# Fitting a nanobody to a charged, methionine-rich surface

How can a binder cover an oily patch while also accommodating the positive charges around it? That was the problem posed by this site on an RNA methyltransferase from Actinomycetes, where methionines and a phenylalanine lay among arginines, histidines and lysine.

The target sequence: MAYDEELAGRIRDAVGAAAGPSGYREIRMFGGLCWTVNTHMAVGTGEDDLMVHVGTDGVEDALALGARRARMGERTMGGVVLVASADLPDPASLDAWVAPAVARARARPPKTPRTPKKSAGRRRSG

The starting nanobody (VHH): EVQLVESGGGLVKPGGSLRLSCAASGFTISNYVTAWFRQAPGKEREFVSAIYPDGFTLYADSVKGRFTISRDNAKNSLYLQMNSLRAEDTAVYYCAAAEKGDGFLIDEGDYDYWGQGTLVTVSS

This is the structural model for those sequences.
């Protein structure tokens, strides 16, 4: 495993509270976890960091609050920042990052997918 | 007109391999994030893998090490090499493309264009 299970549990609780009836999906990625809300990534975790989708326009404000730019290898992931777990000592500090990211994901319209309804063996696309 | 057309699905025994293809027309795939999703009967469509314009790749943990996404820019085509297939890989596989996005684009709402799907059945 490449993530802290206790931190992941805290994040899951915070996401669940913030997403409300919209719910969330939890996806294993990169040996860590990502949470999507309204079909958009809101937060994730790997090792000791919280990963937060703040949007491209939110990155500079997040850096001013002590976050770091997210990188995967040489690629900087646009609109995503990292927050060290040491900066998240309590539920309020965690919620300060998680709740706005979930709200942003809830507010984004899904792209217009030509997604079939959930049903066995039947598909239309166009 | 934008189109994505998957092919290469079929019936295969556990432990076997298949290679899926997705031919794109109406856009240049190397400028897009392109991805594979799958949907098993009675389940929600789930992310499998993506490749970004710069060559960065993502995999769901359930397929990492067994599946390889690639593209051929000259043929404007996306591929999924699936090895060590298991019964739980049985699904309709969909090719998808996104014009833009920030973050990881790991859920279906991130994608603009979709193919019709190709069925993969892994059975004894």
């Amino acid at each position: 495993m490449a993530y802290d299970e206790e931190l992941a549990g805290r994040i899951r609780d915070a996401v669940g509270a913030a997403a409300g009836p919209s719910g969330y999906r939890e996806i294993r990625m990169f040996g860590g976890l990502c949470w999507t809300v309204n079909t958009h990534m809101a937060v994730g975790t790997g090792e000791d960091d919280l990963m937060v989708h703040v949007g491209t326009d939110g990155v500079e404000d997040a850096l001013a609050l002590g976050a770091r730019r997210a990188r995967m290898g040489e690629r900087t992931m646009g609109g995503v920042v990292l927050v060290a777990s040491a900066d998240l000592p309590d539920p309020a500090s965690l919620d300060a990052w998680v709740a706005p990211a979930v709200a942003r994901a809830r507010a984004r319209p899904p792209k217009t997918p030509r997604t079939p309804k959930k049903s066995a063996g039947r598909r239309r696309s166009g | 007109e934008v189109q994505l057309v998957e092919s290469g699905g079929g019936l295969v025994k556990p432990g076997g391999s298949l290679r899926l293809s997705c031919a794109a027309s109406g856009f240049t795939i190397s400028n897009y994030v392109t991805a594979w999703f799958r949907q098993a009967p009675g389940k929600e469509r789930e992310f499998v893998s993506a490749i970004y314009p710069d060559g960065f790749t993502l995999y769901a943990d359930s397929v990492k090490g067994r599946f390889t996404i690639s593209r051929d820019n000259a043929k404007n085509s996306l591929y999924l090499q699936m090895n060590s297939l298991r019964a739980e890989d049985t699904a309709v596989y969909y090719c998808a493309a996104a014009e833009k996005g920030d973050g990881f684009l790991i859920d279906e709402g991130d994608y603009d264009y979709w193919g019709q799907g190709t069925l993969v059945t892994v059975s004894s």

All structures and outcomes here were computed, with nothing measured in a laboratory. Numbering runs sequentially along each chain, not by an antibody scheme, and residues belong to the binder unless assigned to the target. Each round mutated the baseline, meaning the best design so far, and was judged against it.

## CDR3 and the surface beneath it

Round 1 changed K to D at position 100 and G to E at position 101 in CDR3, the third binding loop. Neither original residue had a steady target contact. In this binder, the pair was predicted to boost binding, and it became the baseline.

The pose shifted, and salt bridges joined D100 to target R75, E101 to target R108 and K111, and E108 to target R25. Better charge matching probably helped, though neither mutation could be credited alone.

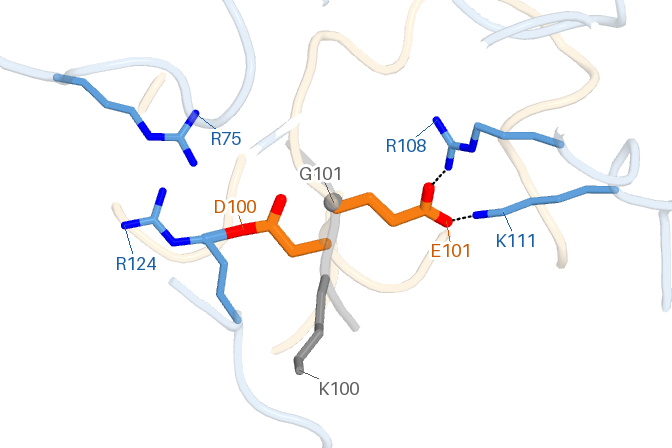
K to D at position 100 and G to E at position 101, with old side chains gray, new ones orange, and target R75, R108 and K111 blue. The close-ups each come from a single predicted structure, whose polar contacts are dashed; only those that persist from model to model count as bonds in the text.

Round 2 combined T to M at position 34, in CDR1, with F to L at position 104, in CDR3. T34 had no lasting contact, whereas F104 nestled among target F30, M41, M51, M72, M77 and V80. The variant, modelled with the target, was seemingly a weaker binder and was dropped.

M34 also found no steady partner, L104 kept only target F30, M41 and M77, and F56 lost target M77. Thinner packing or an indirect effect of M34 could have been responsible.

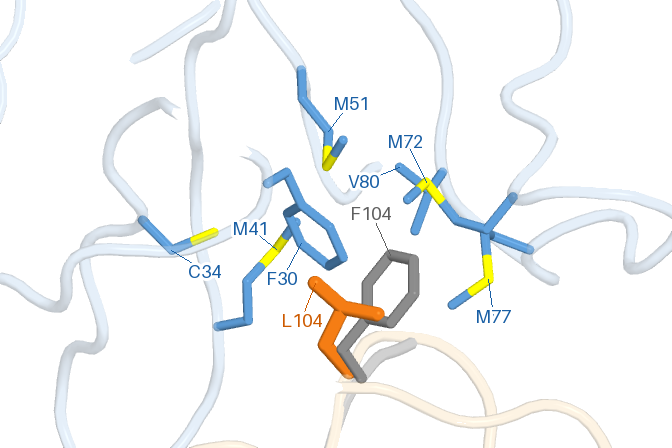
F to L at position 104, among target F30, M41, M51, M72 and M77.

Round 3 changed G to Y at position 103 and Y to R at position 113, both in CDR3. G103 shared a backbone hydrogen bond with target G78, while Y113 grazed target R114 and K117. Following these mutations, the target was expected to be bound far worse than by the baseline.

No reliable pose emerged. A bulky ring may not have fitted where glycine brought the backbones together, though another positive charge could also have hurt.

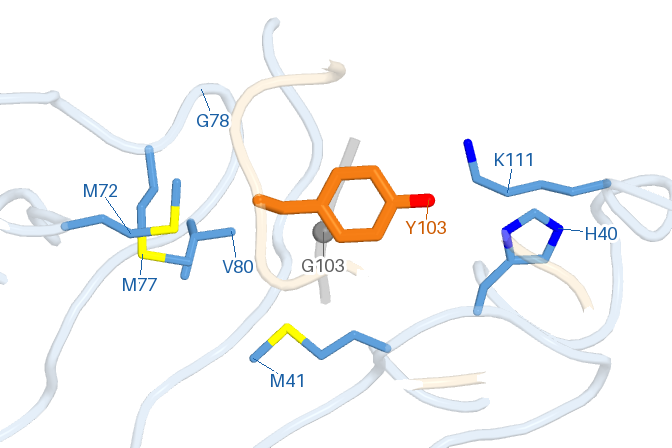
G to Y at position 103, near target M77, G78 and V80.

## The CDR3 stretch beside target T39

Round 4 changed D to Y at position 107. The aspartate had formed a salt bridge with target R25, hydrogen-bonded to target T36 and rested against target T39. In this binder, the mutation reduced predicted binding and was set aside.

Y107 leaned on target I27 instead. L58 gained packing, while D54, F56 and D61 lost some. The ring apparently could not repay the loss of the carboxylate's polar interactions.

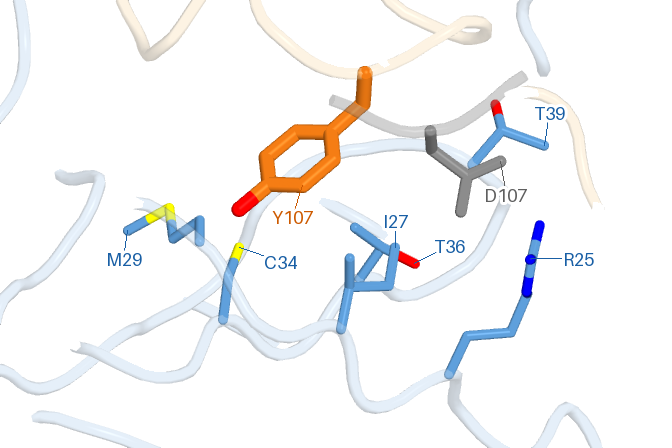
D to Y at position 107, with target R25, I27, T36 and T39.

Round 5 changed G to E at position 109, where glycine only brushed target T39 and K111. Modelled in complex, this variant appeared to be a far weaker binder, so the baseline stood.

It could not be placed with confidence. The loop may have needed glycine's small size or backbone freedom, so a nearby target lysine was no guarantee that an acid would suit.

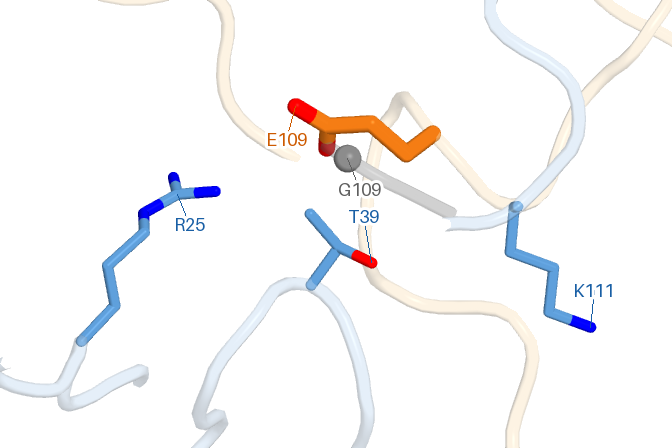
G to E at position 109, with target R25, T39 and K111.

## The hydrophobic patch and its polar rim

Round 6 paired Y to R at position 59, in CDR2, with F to L at position 104. Y59 lightly touched target M29, and F104 sat against the target's methionine-rich patch. Following these mutations, the target was predicted to be bound better than by the baseline, and both were carried forward.

R59 still only grazed target M29, and L104 contacted target M41 and M77. D54 lost its packing against target R75, but I106 reached target M41, E108 met target T39, and D110 hydrogen-bonded to target H40. CDR3 may have settled more favorably. Since the same leucine had been in a losing pair in round 2, its partner mutation seemed to matter, although R59's contacts did not explain how.

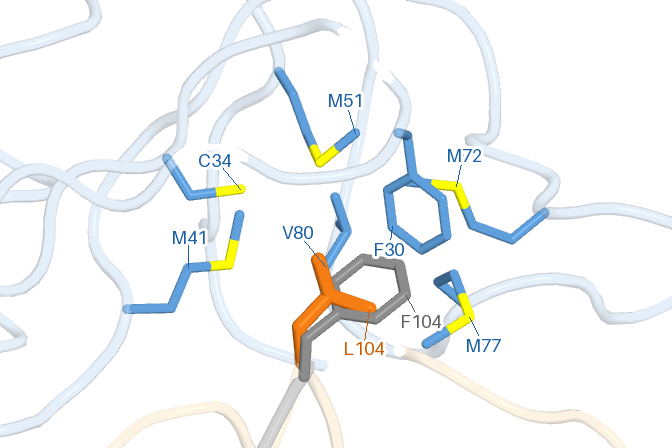
F to L at position 104, with target F30, M41, M72, M77 and V80.

Round 7 changed D to Q at position 100 and D to T at position 110, both in CDR3. D100 had paired with target R75, while D110 hydrogen-bonded to target H40 and, through its backbone, to target K111. In this binder, the mutations sharply reduced predicted binding and were discarded.

Q100 had no steady partner, though E101 picked up target R75. T110 kept the backbone bond but lost target H40, and D102 lost its bond to the backbone of target T56. These broken hydrogen bonds may have contributed, but the mutations were not tested separately.

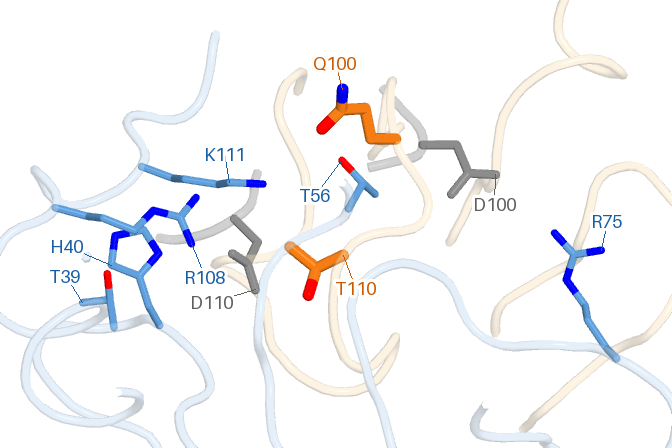
D to Q at position 100 and D to T at position 110, with target H40, R75 and K111.

Round 8 changed R to S at position 59 and D to T at position 102. R59 skimmed target M29, whereas D102, in CDR3, hydrogen-bonded to target H53 and T56 and lay against target G78 and G79. The modelled variant was seemingly a much weaker binder and was not kept.

Its pose was uncertain. Threonine, neutral and branched, probably could not reproduce aspartate's hydrogen bonds, though a cost from S59 remained possible.

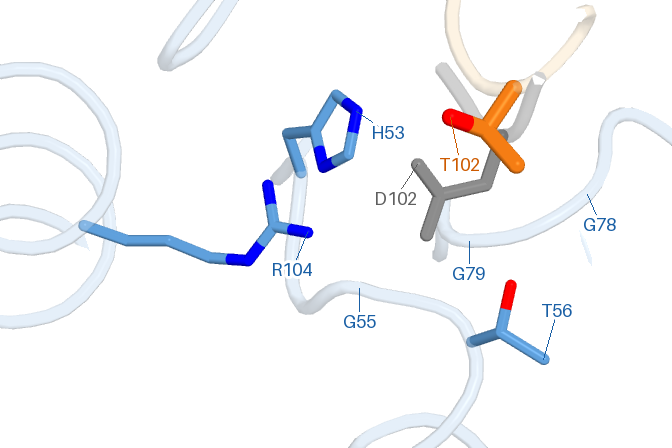
D to T at position 102, with target H53, T56, G78 and G79.

Round 9 combined R to K at position 59 with L to Y at position 104. R59 had its faint contact with target M29, and L104 lay against target M41 and M77. After these mutations, the target was expected to be held far more weakly than by the baseline.

No trustworthy complex was obtained. Because lysine preserved the charge, tyrosine was the likelier cause, perhaps by bringing a hydroxyl into oily surroundings.

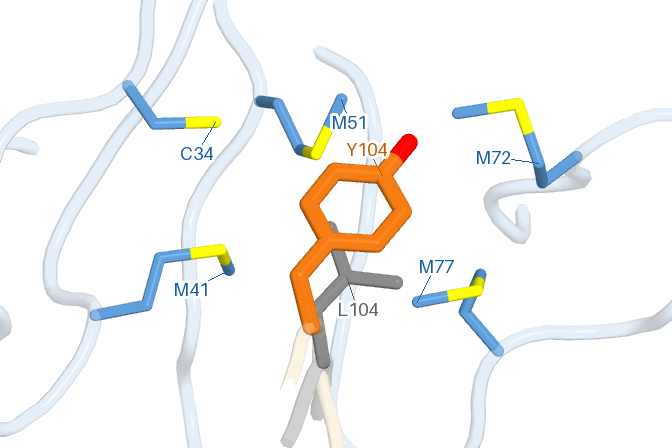
L to Y at position 104, among target M41, M51, M72 and M77.

## CDR2 and CDR3 against the target's basic residues

Round 10 changed Y to F at position 52, a CDR2 residue that rested against target R75. In this binder, removing just that hydroxyl was predicted to reduce binding greatly, and tyrosine stayed.

The variant had no dependable pose. The hydroxyl may have helped organize the binding loops, but the packing contact alone did not explain so large an effect.

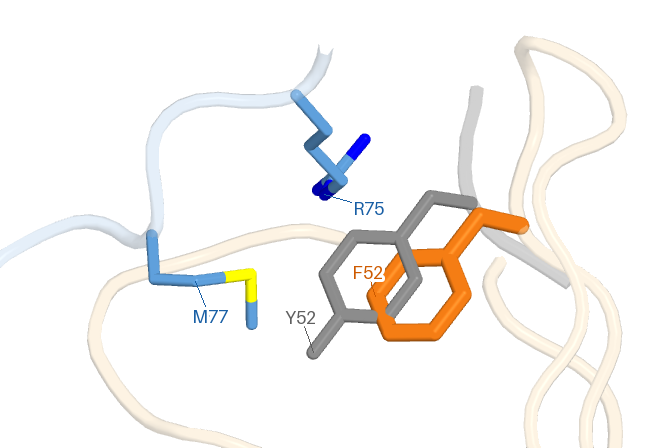
Y to F at position 52, beside target R75 and M77.

Round 11 changed E to R at position 101 and D to Y at position 102. E101 had bridged to target R108 and K111, and D102 had hydrogen-bonded to target H53 and T56. Modelled with the target, the variant looked like a far weaker binder and was dropped.

Its placement was unresolved. Arginine plausibly repelled the glutamate's former partners, while tyrosine may have crowded the aspartate's site.

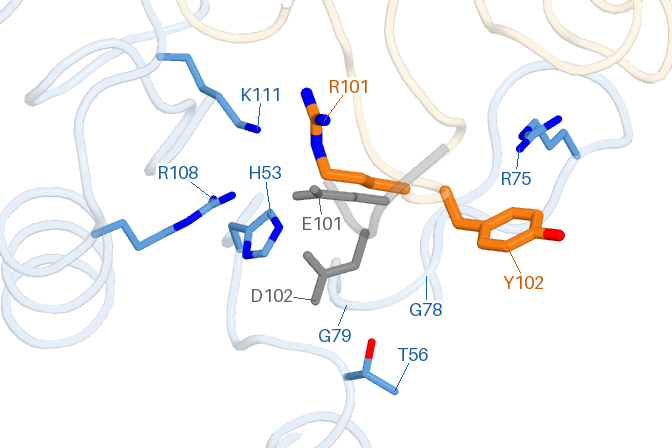
E to R at position 101 and D to Y at position 102, with target H53, T56, R108 and K111.

Round 12 changed Y to R at position 52 and Y to G at position 113. These tyrosines lay against target R75 and R114, respectively. Following the mutations, the target was predicted to be bound much worse than by the baseline.

No convincing pose was found. Aromatic rings pack well against arginine, so losing either could have hurt, as could setting R52 opposite a like charge.

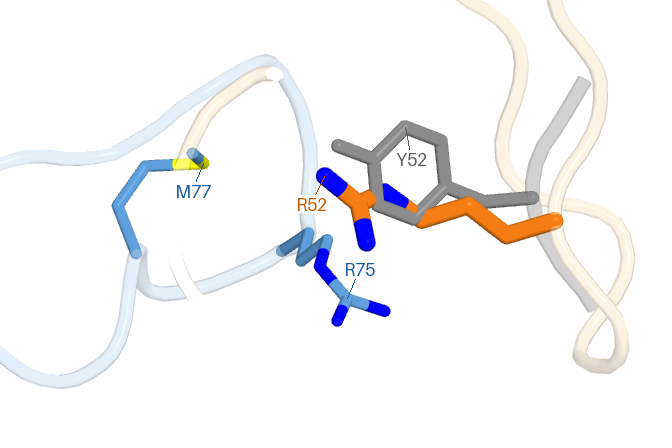
Y to R at position 52, beside target R75 and M77.

Round 13 changed D to K at position 110, where aspartate hydrogen-bonded to target H40 and, by its backbone, to target K111. In this binder, the charge reversal greatly reduced computed binding and was rejected.

K110 lost those bonds and sat close to target R108, suggesting repulsion. The disturbance spread, with D102 no longer packing against target H53, nor I106 against target M41.

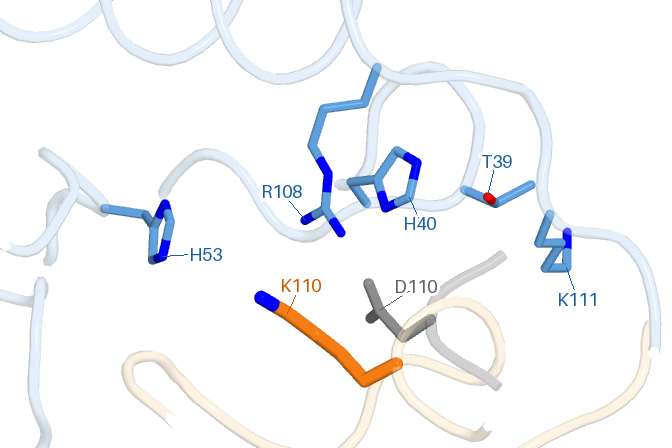
D to K at position 110, with target H40, R108 and K111.

Round 14 changed D to Y at position 100, where aspartate formed a salt bridge with target R75. The variant, modelled in complex, was seemingly a stronger binder and became the baseline.

Y100 only brushed target R75 and G78, while D54 regained its packing against that arginine. Tyrosine may have let target R75 settle against CDR2, since its own light contacts hardly explained the gain. The salt bridge from position 100 was apparently dispensable.

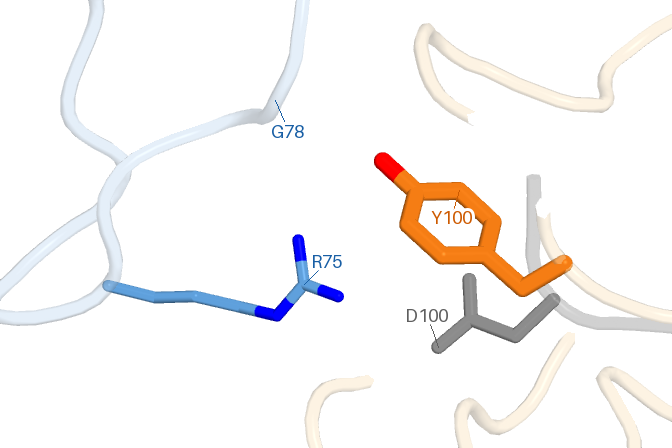
D to Y at position 100, near target R75 and G78.

Round 15 changed D to K at position 102 and D to Q at position 110. D102 had hydrogen-bonded to target H53 and T56, and D110 to target H40 and K111. Following these mutations, the target was expected to be bound far worse than by the baseline.

The pose shifted and K102 had no steady contact, although Q110 hydrogen-bonded to target T39 and H40. D54, F56 and D61 also lost contacts. Replacing D102 was the likelier cause, though it was never tested alone.

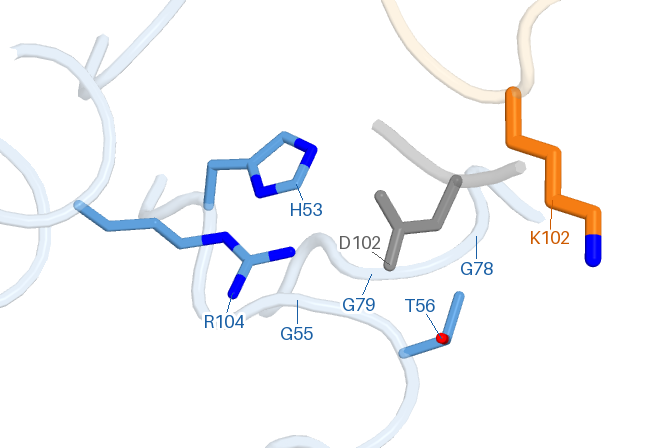
D to K at position 102, with target H53, T56, G78 and R104.

## The interface as a whole

The best design came from round 14: EVQLVESGGGLVKPGGSLRLSCAASGFTISNYVTAWFRQAPGKEREFVSAIYPDGFTLRADSVKGRFTISRDNAKNSLYLQMNSLRAEDTAVYYCAAAEYEDGLLIDEGDYDYWGQGTLVTVSS

It differed from the start by Y to R at position 59, K to Y at position 100, G to E at position 101 and F to L at position 104. It was predicted to bind far better than the starting nanobody, with moderate confidence in the modelled interface.

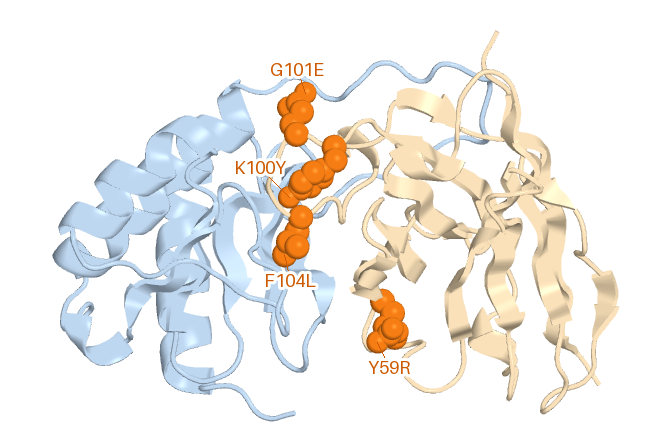
The final complex, with the target pale blue, the binder pale orange and side chains that differ from the start as orange spheres.

The predictions favored precisely placed acids in CDR3: E101 facing target R108 and K111, D102 at target H53 and T56, D107 at target R25 and T36, and D110 at target H40. They also favored tyrosine at positions 52 and 100, near target R75, and glycine at 109 and probably 103. The target's hydrophobic patch was covered by L104, which arrived together with R59, and by the unmutated F47, F56, L58 and I106.

The predictions argued against a positive charge at position 110 and against removing the hydroxyl of Y52. Less directly, paired mutations warned against positive charges at 101 and 102 and tyrosine at 102, 103 or 104. Negative charge was not favored everywhere, since glutamate fared badly at 109 and tyrosine outdid aspartate at 100.